Q: The target is a beta-catenin-like protein 1 N-terminal domain-containing protein from Pentapetalae.

Target sequence (residues unprefixed): MLSFAFGVIPVSKKNKKKGFKEELEERLISLIASLFGGILRGSRRERLLIKFVEHECEKIDRLMELYMRYSNRVKAETERLNDIELDDLEMDEEEKYNRKLDSGLYTLQLIAVILGHLWTSEHPQMRARIELLLKQNKLSRKDVKDVLQEYHGNVGDLEGPEEKERAQSKIQKFISAF

Starting antibody Fv (heavy chain H:, light chain L:, each numbered sequentially): VH: QVQLVQSGAEVKKPGASVKVSCKASGYISIFSLIHWVRQAPGQGLEYMGWIRRFFGNTNYAQKFQGRVTMTRDTSISTVYMEVRRLRSDDTAVYYCATVYDGNVVWGQGTLVTVSS VL: DIVMTQSPSSLSASVGDRVTITCRASQNIGKYLHWYQHEPGKAPKLLIYAAGRLAGGVTSRFSGSGSGTDFTLTISTLQPEDFATYYCLQKENGVWTFGGGTKVDIK

A model of the two together, with the target as the first chain:
Amino acid sequence: MLSFAFGVIPVSKKNKKKGFKEELEERLISLIASLFGGILRGSRRERLLIKFVEHECEKIDRLMELYMRYSNRVKAETERLNDIELDDLEMDEEEKYNRKLDSGLYTLQLIAVILGHLWTSEHPQMRARIELLLKQNKLSRKDVKDVLQEYHGNVGDLEGPEEKERAQSKIQKFISAF
Amino acid sequence: QVQLVQSGAEVKKPGASVKVSCKASGYISIFSLIHWVRQAPGQGLEYMGWIRRFFGNTNYAQKFQGRVTMTRDTSISTVYMEVRRLRSDDTAVYYCATVYDGNVVWGQGTLVTVSS
Amino acid sequence: DIVMTQSPSSLSASVGDRVTITCRASQNIGKYLHWYQHEPGKAPKLLIYAAGRLAGGVTSRFSGSGSGTDFTLTISTLQPEDFATYYCLQKENGVWTFGGGTKVDIK
């Protein structure tokens, strides 16, 4: 058979490819993104933002480490998919995207959303730290903007069209501010 | 081992709506697209659009814009396709499909009959 | 939007005949053209992908060729099980476009 290899969302045995620590990190990233999305202003939002300034922006440093980890996983998967095409096998673009999402692109998109919230909060300390860490990793704000643009396209209207529009507008605001 | 299992046949009157389910089983990405295709009696295959499972975003073929709604329930690995304001020319077999392992896995089809 | 024009819309042939079906895209689609066989009451079956690659489990009587805008499906020696309707399919950005179909009937 000359079919493409395709990443399948694992049943119980394939779910064990992820370690316990990795699963917790992905859940924490998702929780943080949800908190920022649900806490729009007020003292609760400021308490959340302050966590990213505390201890010389320790949590921003951690967030950028995770960003790089998932970015590198997506790069590795992209290279693997390109190697398949070099063997004169056509891979469906839909399958390629699904495999990138499974490899870590979804989590990378969530991290970019968190960075968007931090950047648009306009705390100079956080902006300076994010900019520094991007440069140290040979990235730019454009790299984050590109990830956010892709996430913008993935937003569905399952919570209704008004909620979809609000979510997409927020993501566009992040993209514009970077 | 990847299967798409659809809901059973339906008979509807003009003006009503129909909602067809498609349940994915086996190893399929939660991010995969589920495509919908129909075939009216004596006609060719007609593309209706897609829904991406996890995100729930959709893309509808222009002919079906405004009449078709696709939704999903990730807890039971199921997507739904609804056609509103049914007409007699909506009588067709409706298929769900997904790209898997370089091929396309098809559901078994759901006959929807619209008669007055 | 891409339009896929398939010809002929139908044909009559005898067992043993060589059958040729064409599909034309309204714009260049490279080699991203697929051929399906469809029998009423069954799900469509992939025959050829990427213009000329034979799908797994498909007999070598089927072959495909072409690139750009003009594509051909050939059945070298028609068999009784080959009487069906054949569709070309193009995929772009997740959206599928089918040709109008070619019904192959027994003469």
């Amino acid at each position: 058979m000359l079919s493409f290899a395709f990443g399948v969302i694992p049943v119980s045995k394939k779910n064990k490819k992820k370690g316990f620590k990795e699963e917790l990190e992905e859940r924490l990233i998702s929780l943080i993104a949800s908190l920022f999305g649900g806490i729009l202003r007020g003292s609760r939002r400021e308490r959340l933002l302050i966590k990213f300034v505390e201890h010389e922006c320790e949590k921003i440093d951690r967030l950028m480490e995770l960003y790089m980890r998932y970015s590198n996983r997506v790069k590795a998967e992209t290279e693997r998919l390109n190697d398949i095409e070099l063997d004169d096998l056509e891979m469906d673009e839909e399958e390629k995207y699904n495999r990138k999402l499974d490899s870590g692109l979804y989590t990378l998109q969530l991290i970019a959303v968190i960075l968007g919230h931090l950047w648009t909060s306009e705390h100079p300390q956080m902006r300076a730290r994010i900019e520094l860490l991007l440069k140290q990793n040979k990235l730019s704000r454009k790299d984050v903007k590109d990830v956010l643009q892709e996430y913008h396209g993935n937003v569905g209207d399952l919570e209704g069209p008004e909620e979809k529009e609000r979510a997409q507008s927020k993501i566009q605001k992040f993209i514009s501010a970077f | 081992q990847v299967q798409l299992v659809q809901s059973g046949a339906e008979v509807k009157k003009p003006g009503a709506s129909v909602k067809v389910s498609c349940k994915a089983s086996g190893y399929i990405s939660i991010f995969s697209l589920i495509h919908w295709v129909r075939q009216a009696p004596g006609q060719g295959l007609e593309y209706m659009g897609w829904i991406r499972r996890f995100f729930g975003n959709t893309n509808y073929a222009q002919k079906f814009q405004g009449r078709v709604t696709m939704t999903r329930d990730t807890s039971i690995s199921t997507v739904y396709m609804e056609v509103r304001r049914l007409r007699s020319d909506d009588t067709a077999v409706y298929y769900c499909a997904t790209v898997y392992d370089g091929n396309v896995v098809w559901g078994q089809g759901t006959l929807v009959t619209v008669s007055s | 939007d891409i339009v896929m024009t398939q010809s002929p819309s139908s044909l009559s042939a005898s067992v043993g005949d060589r059958v040729t079906i064409t599909c034309r895209a309204s714009q260049n689609i490279g080699k991203y053209l697929h051929w399906y066989q469809h029998e009423p009451g069954k799900a469509p079956k992939l025959l050829i992908y990427a213009a000329g690659r034979l799908a797994g489990g498909v007999t070598s009587r089927f072959s495909g060729s072409g690139s750009g805008t003009d594509f051909t499906l050939t059945i070298s020696t028609l068999q009784p099980e080959d009487f069906a309707t054949y569709y070309c399919l193009q995929k772009e950005n997740g959206v599928w476009t089918f040709g109008g179909g070619t019904k192959v009937d027994i003469k």

None of these antibodies has been made or assayed, so every structure and outcome is a prediction.

What happens with H:Phe31 to Tyr, H:Phe55 to Tyr and L:Gly94 to Asn?

A: H:Phe31 lies against Leu101, Asp102 and Tyr106, H:Phe55 meets Leu101, Tyr106 and Asn154, and L:Gly94 grazes Glu94. The mutant outperforms the start in silico and becomes the parent sequence. H:Tyr55 keeps its contacts, reaches Tyr151 and hydrogen-bonds to Gln109, while the other positions keep the same partners. A hydroxyl suits this partly polar pocket, though no substitution can be credited separately.

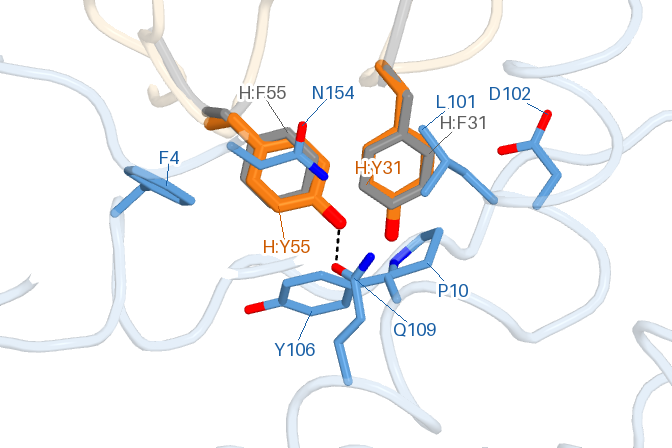
H:Phe55 to Tyr and H:Phe31 to Tyr near Leu101, Tyr106 and Gln109, with old side chains gray, new ones orange and target residues blue. In every panel, a dashed line is a polar contact in that particular model; the text counts only contacts that most of the models share.

Q: What about H:Phe54 to Val, in CDR-H2?

A: The phenylalanine touches Val8 and Tyr106. The modelled interface improves, and valine is carried forward. It retains only Tyr106, but neighboring H:Tyr55 gains a hydrogen bond to Asn154. Other contacts come and go, including a lost bond from H:Ser29 to Asp102. The smaller side chain may let the loop settle more favorably.

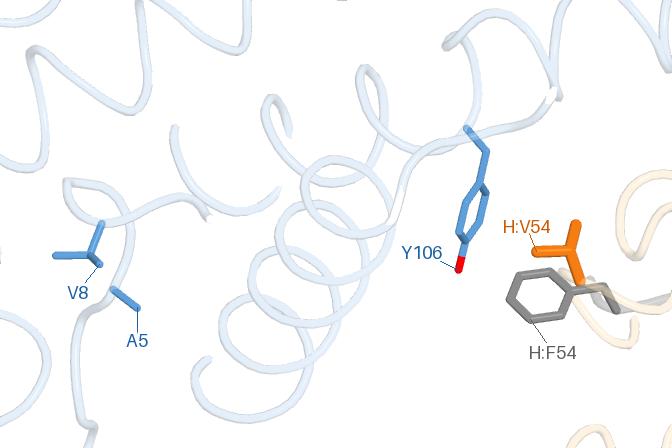
H:Phe54 to Val, with Ala5, Val8 and Tyr106.

Q: And H:Leu33 to Phe, in CDR-H1?

A: The leucine rests against helical Glu94. This mutant scores far below the parent sequence and is dropped. Phenylalanine still meets Glu94, but H:Arg52 loses Leu101 and H:Thr71 loses Leu158. The rigid ring probably displaces its surroundings.

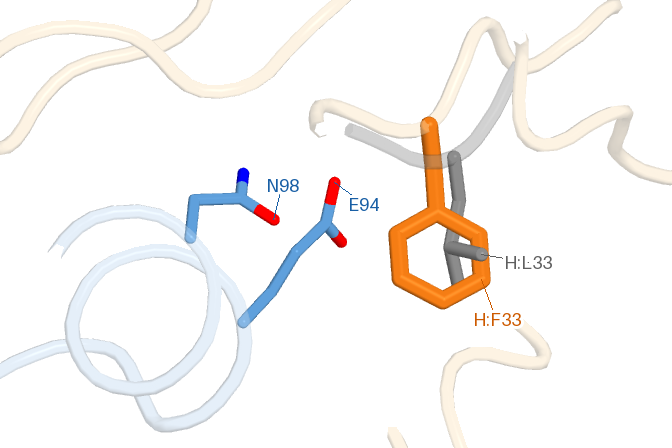
H:Leu33 to Phe beside Glu94 and Asn98.

Q: How does H:His35 to Lys fare with H:Asn57 to Ser and L:Lys91 to Ala?

A: H:His35 hydrogen-bonds to Glu94, H:Asn57 bonds to the Asn154 backbone, and L:Lys91 forms a salt bridge with Asp92. The combination badly underperforms in silico, so the parent sequence stays. No reliable binding position emerges. Disturbing several polar anchors at once may be the cause, but their shares cannot be separated.

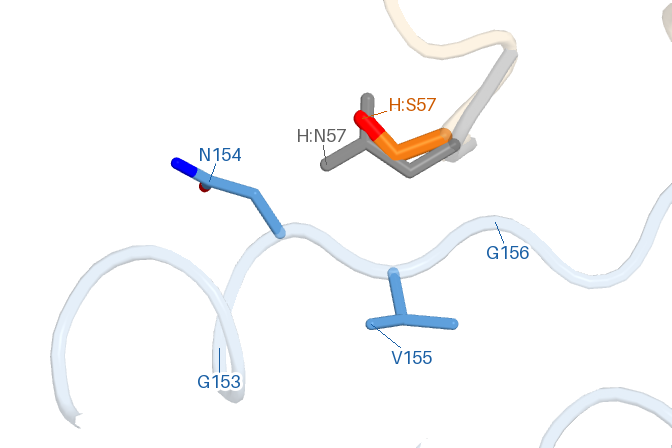
H:Asn57 to Ser, overlaid on the parent pose near Gly153, Asn154 and Val155.

Q: Suppose we combine H:Tyr31 to Leu, H:Leu33 to Phe and L:Tyr49 to Phe?

A: H:Tyr31 covers Leu101, Asp102 and Tyr106, H:Leu33 touches Glu94, and framework L:Tyr49 has no consistent partner. The modelled interface deteriorates sharply, and none is kept. The antibody's placement becomes uncertain. Since H:Phe33 is already costly alone, this says little about the other substitutions.

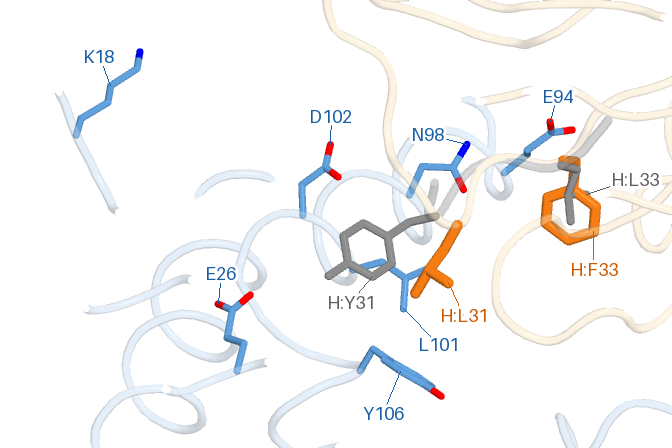
H:Tyr31 to Leu and H:Leu33 to Phe, with Glu94, Leu101, Asp102 and Tyr106.

Q: What does H:Tyr55 to Val do?

A: The tyrosine nestles among Leu101, Tyr106, Tyr151 and Asn154, hydrogen-bonding to Gln109 and Asn154. Valine scores far below it and is rejected. The complex no longer has a dependable arrangement. Valine likely cannot span a pocket that phenylalanine and tyrosine both reach across, and it has no hydroxyl to offer.

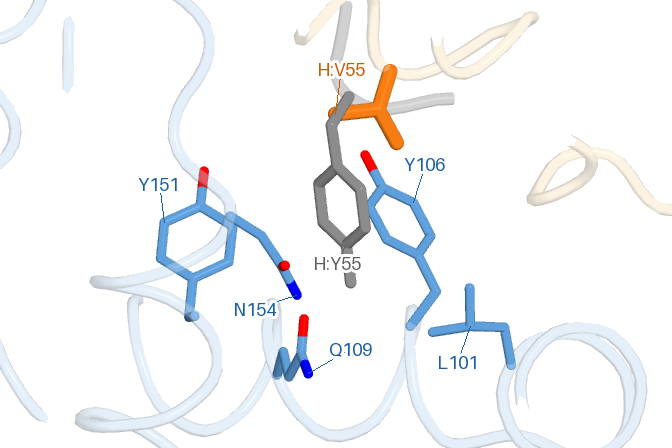
H:Tyr55 to Val, overlaid on the parent pose among Leu101, Tyr106, Gln109, Tyr151 and Asn154.

Q: What about H:Ser32 to Thr?

A: This CDR-H1 serine just brushes Asn98. The mutant scores about level with the parent sequence, which stays. Threonine's extra methyl group makes fuller contact with Asn98, apparently too small a gain to matter alone.

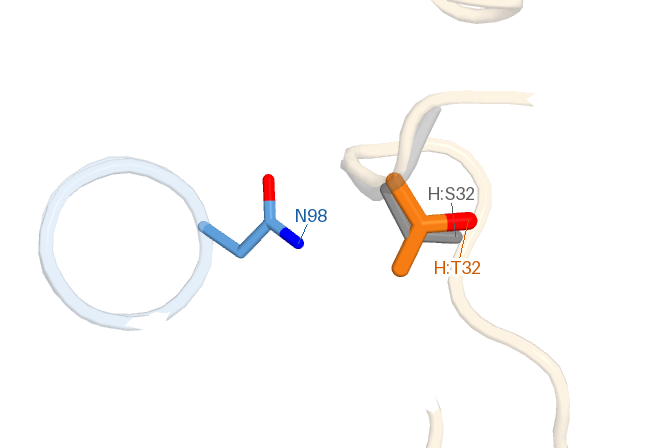
H:Ser32 to Thr next to Asn98.

Q: And H:Ser32 to Thr together with H:Ile51 to Met and H:Val99 to Ser?

A: H:Ser32 skims Asn98, H:Ile51 has no regular target contact, and H:Val99 in CDR-H3 sits against Glu94 and Glu95. This mutant outperforms the parent sequence in silico and replaces it. H:Thr32 meets Asn98, H:Met51 reaches Leu158, and H:Ser99 only lightly touches the glutamates and Asn98. The antibody shifts, bringing H:Tyr27 onto Lys13 and H:Ile30 onto Pro10, while H:Gly102 loses its backbone bond to Glu95.

Flexible, nonpolar methionine suits a leucine partner, and serine may sit more easily than valine beside acidic groups. Threonine alone is neutral, so the gain presumably needs at least one of its companions.

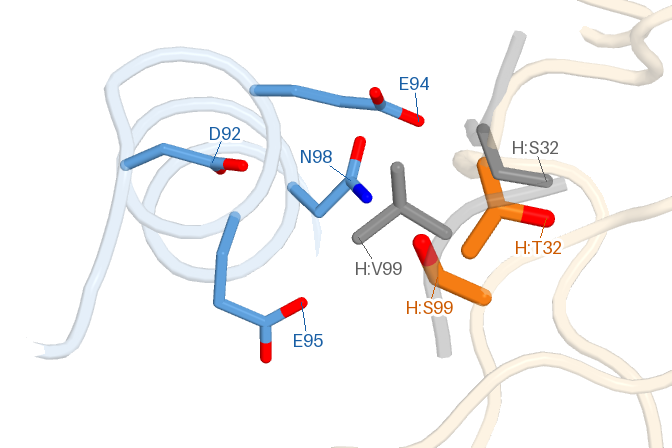
H:Val99 to Ser and H:Ser32 to Thr, with Glu94, Glu95 and Asn98.

Q: What follows from H:Asn57 to His?

A: The asparagine now lightly borders the stretch from Asn154 to Asp157. With histidine the modelled interface deteriorates greatly, so asparagine stays. The ring's own contacts are faint, but H:Tyr55 loses its bond to Asn154, and the backbones of H:Gly56 and H:Thr58 lose theirs to Asp157. The added bulk may pry CDR-H2 away from this target loop.

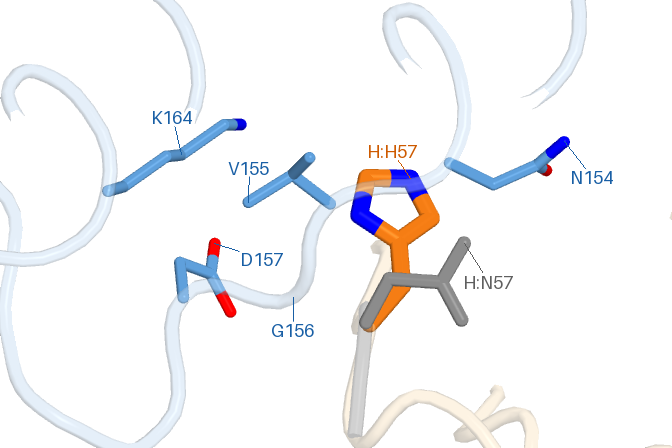
H:Asn57 to His near Asn154, Val155, Gly156, Asp157 and Lys164.

Q: How about H:Gly26 to Ser, H:Leu33 to Trp and L:Arg53 to Lys?

A: H:Gly26 grazes Lys13, H:Leu33 contacts Glu94, and L:Arg53 leans on Glu90. The mutant falls far below the parent sequence and is set aside. H:Ser26 has no lasting partner, and L:Lys53 bonds to the Asp88 backbone. H:Trp33 keeps Glu94 and bonds to Asn98, but H:Thr32 loses Asn98, and H:Arg52 loses both its Asn98 bond and Leu101. As with phenylalanine, crowding at H:33 is plausible, though not isolated here.

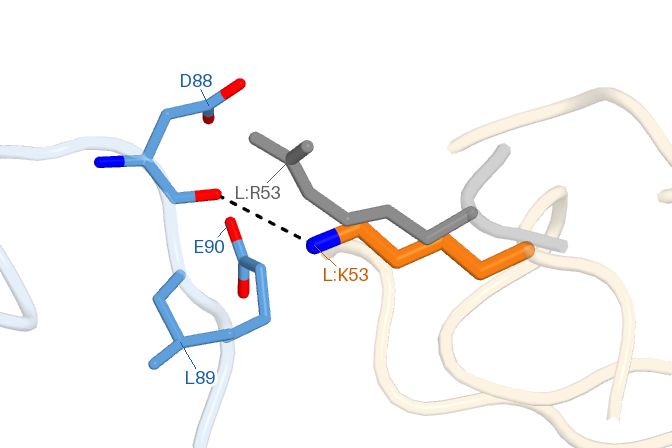
L:Arg53 to Lys beside Asp88, Leu89 and Glu90.

Q: What do H:Tyr27 to Lys, H:His35 to Ala and H:Asn57 to Thr give?

A: H:Tyr27 lies along Lys13, H:His35 bonds to Glu94, and H:Asn57 skirts Asn154 to Asp157. Together the substitutions underperform by a wide margin in silico and are discarded. The antibody adopts a different pose, with none of the new residues steadily touching the target. Alanine cannot supply histidine's hydrogen bond, and lysine could repel Lys13, but the cause remains unresolved.

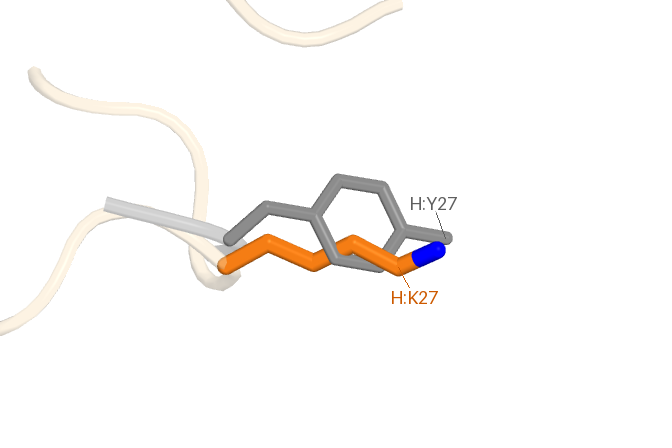
H:Tyr27 to Lys, with the parent antibody overlaid on the new pose and no target residue close enough to draw.

Q: And H:Thr32 to Ile, H:Arg52 to Lys and L:Arg53 to Pro?

A: H:Thr32 touches Asn98, H:Arg52 lies across Tyr97 and Leu101 while bonding to Asn98, and L:Arg53 meets Glu90. The result scores far below the parent sequence, which is retained. The prediction settles on no trustworthy binding mode. Lysine lacks arginine's flat bonding group, isoleucine removes a hydroxyl, and proline constrains the backbone, so any could contribute.

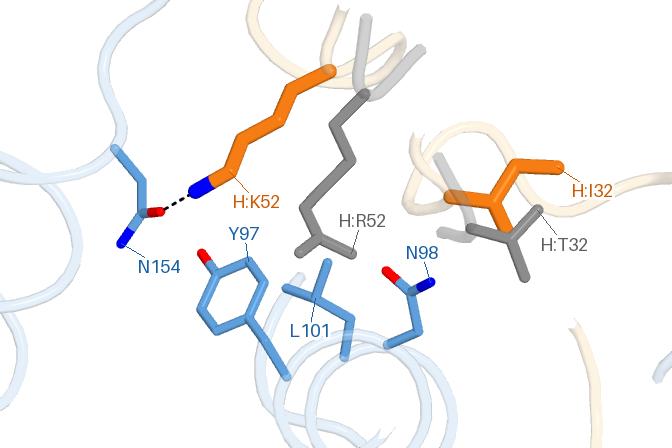
H:Arg52 to Lys and H:Thr32 to Ile, with Tyr97, Asn98 and Leu101.

Q: What about L:Arg53 to Leu alone?

A: This CDR-L2 arginine rests on Glu90, in an acidic loop. The modelled interface is essentially unchanged in quality, and arginine stays. Leucine hardly reaches Glu90, while L:Lys91 gains a salt bridge to Glu94 and H:Ile30 gains Ile9. Positive charge at L:53 seems dispensable.

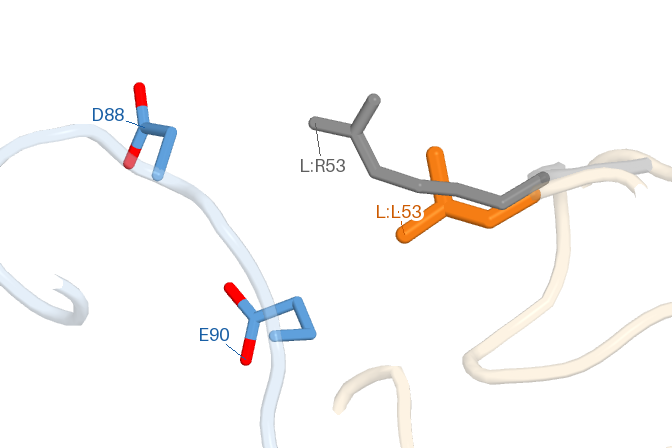
L:Arg53 to Leu near Asp88 and Glu90.

Q: What happens with H:Tyr55 to Thr, H:Gly56 to Phe and H:Ser99 to Thr?

A: H:Tyr55 fills its pocket and bonds to Gln109 and Asn154, H:Gly56 pairs backbone to backbone with Asp157, and H:Ser99 brushes Glu94, Glu95 and Asn98. The mutant heavily underperforms in silico and is not kept. H:Thr55 retains only Tyr106, and H:Thr99 remains marginal. H:Phe56 meets Leu158, but H:Met51 loses that contact and the backbone bonds to Asp157 vanish. Shortening H:55 is a likely contributor, given the valine result, and replacing glycine may distort the loop.

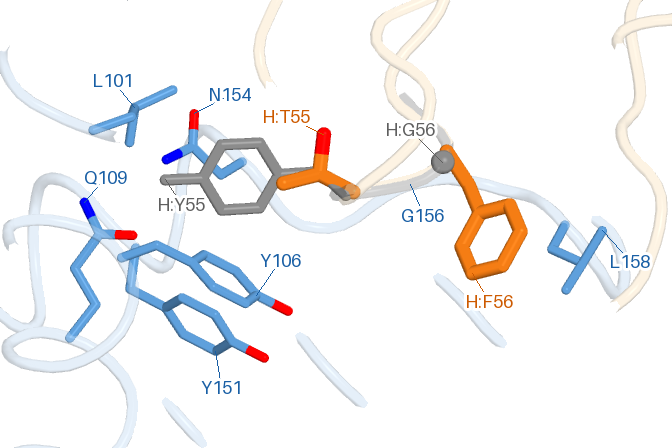
H:Tyr55 to Thr and H:Gly56 to Phe, with Tyr106, Gln109, Asn154 and Leu158.

Q: And H:Gly26 to Glu, H:Tyr100 to Gln and L:Arg53 to His?

A: H:Gly26 is just within reach of Lys13, H:Tyr100 has no stable partner, and L:Arg53 contacts Glu90. This mutant scores on a par with the parent sequence, which stands. H:Glu26 forms a salt bridge and a backbone bond with Lys13, H:Gln100 meets Lys14, and L:His53 grazes Asp88. The new contacts do not explain the tie, although exposed charge pairs often add little.

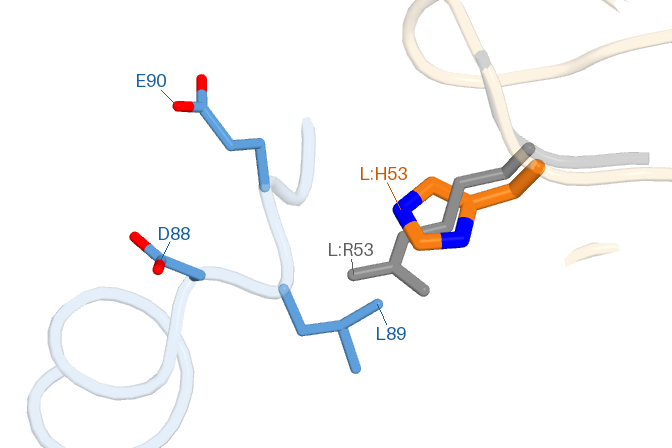
L:Arg53 to His with Asp88, Leu89 and Glu90.

Q: Which design is best overall?

A: The one carrying H:Tyr31, H:Thr32, H:Met51, H:Val54, H:Tyr55, H:Ser99 and L:Asn94. It scores far above the start, with a confidently predicted interface.

Its sequence: VH: QVQLVQSGAEVKKPGASVKVSCKASGYISIYTLIHWVRQAPGQGLEYMGWMRRVYGNTNYAQKFQGRVTMTRDTSISTVYMEVRRLRSDDTAVYYCATSYDGNVVWGQGTLVTVSS VL: DIVMTQSPSSLSASVGDRVTITCRASQNIGKYLHWYQHEPGKAPKLLIYAAGRLAGGVTSRFSGSGSGTDFTLTISTLQPEDFATYYCLQKENNVWTFGGGTKVDIK

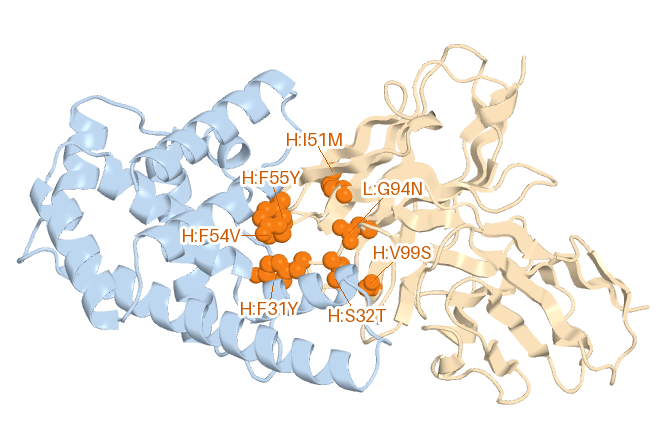
The final complex, with the target pale blue, the antibody pale orange and side chains that differ from the start as orange spheres.

Q: What does this target want from a binder?

A: The predictions favor aromatic residues on the helical patch around Leu101 and Tyr106, at H:31 and especially H:55, where tyrosine also bonds to Gln109 and Asn154. Next door, H:54 does better with compact valine than phenylalanine.

The best model keeps polar partners for Asn98, Glu94 and Asp92 in H:Arg52, H:His35 and L:Lys91, although none is changed in isolation. It holds the target's Asp157 loop through H:Gly56 and H:Thr58, with H:Met51 against Leu158.

The predictions argue against short side chains at H:55, aromatic bulk at H:33 and histidine at H:57. L:53 is more tolerant, and extra contacts with Lys13 and Lys14 bring no evident predicted gain.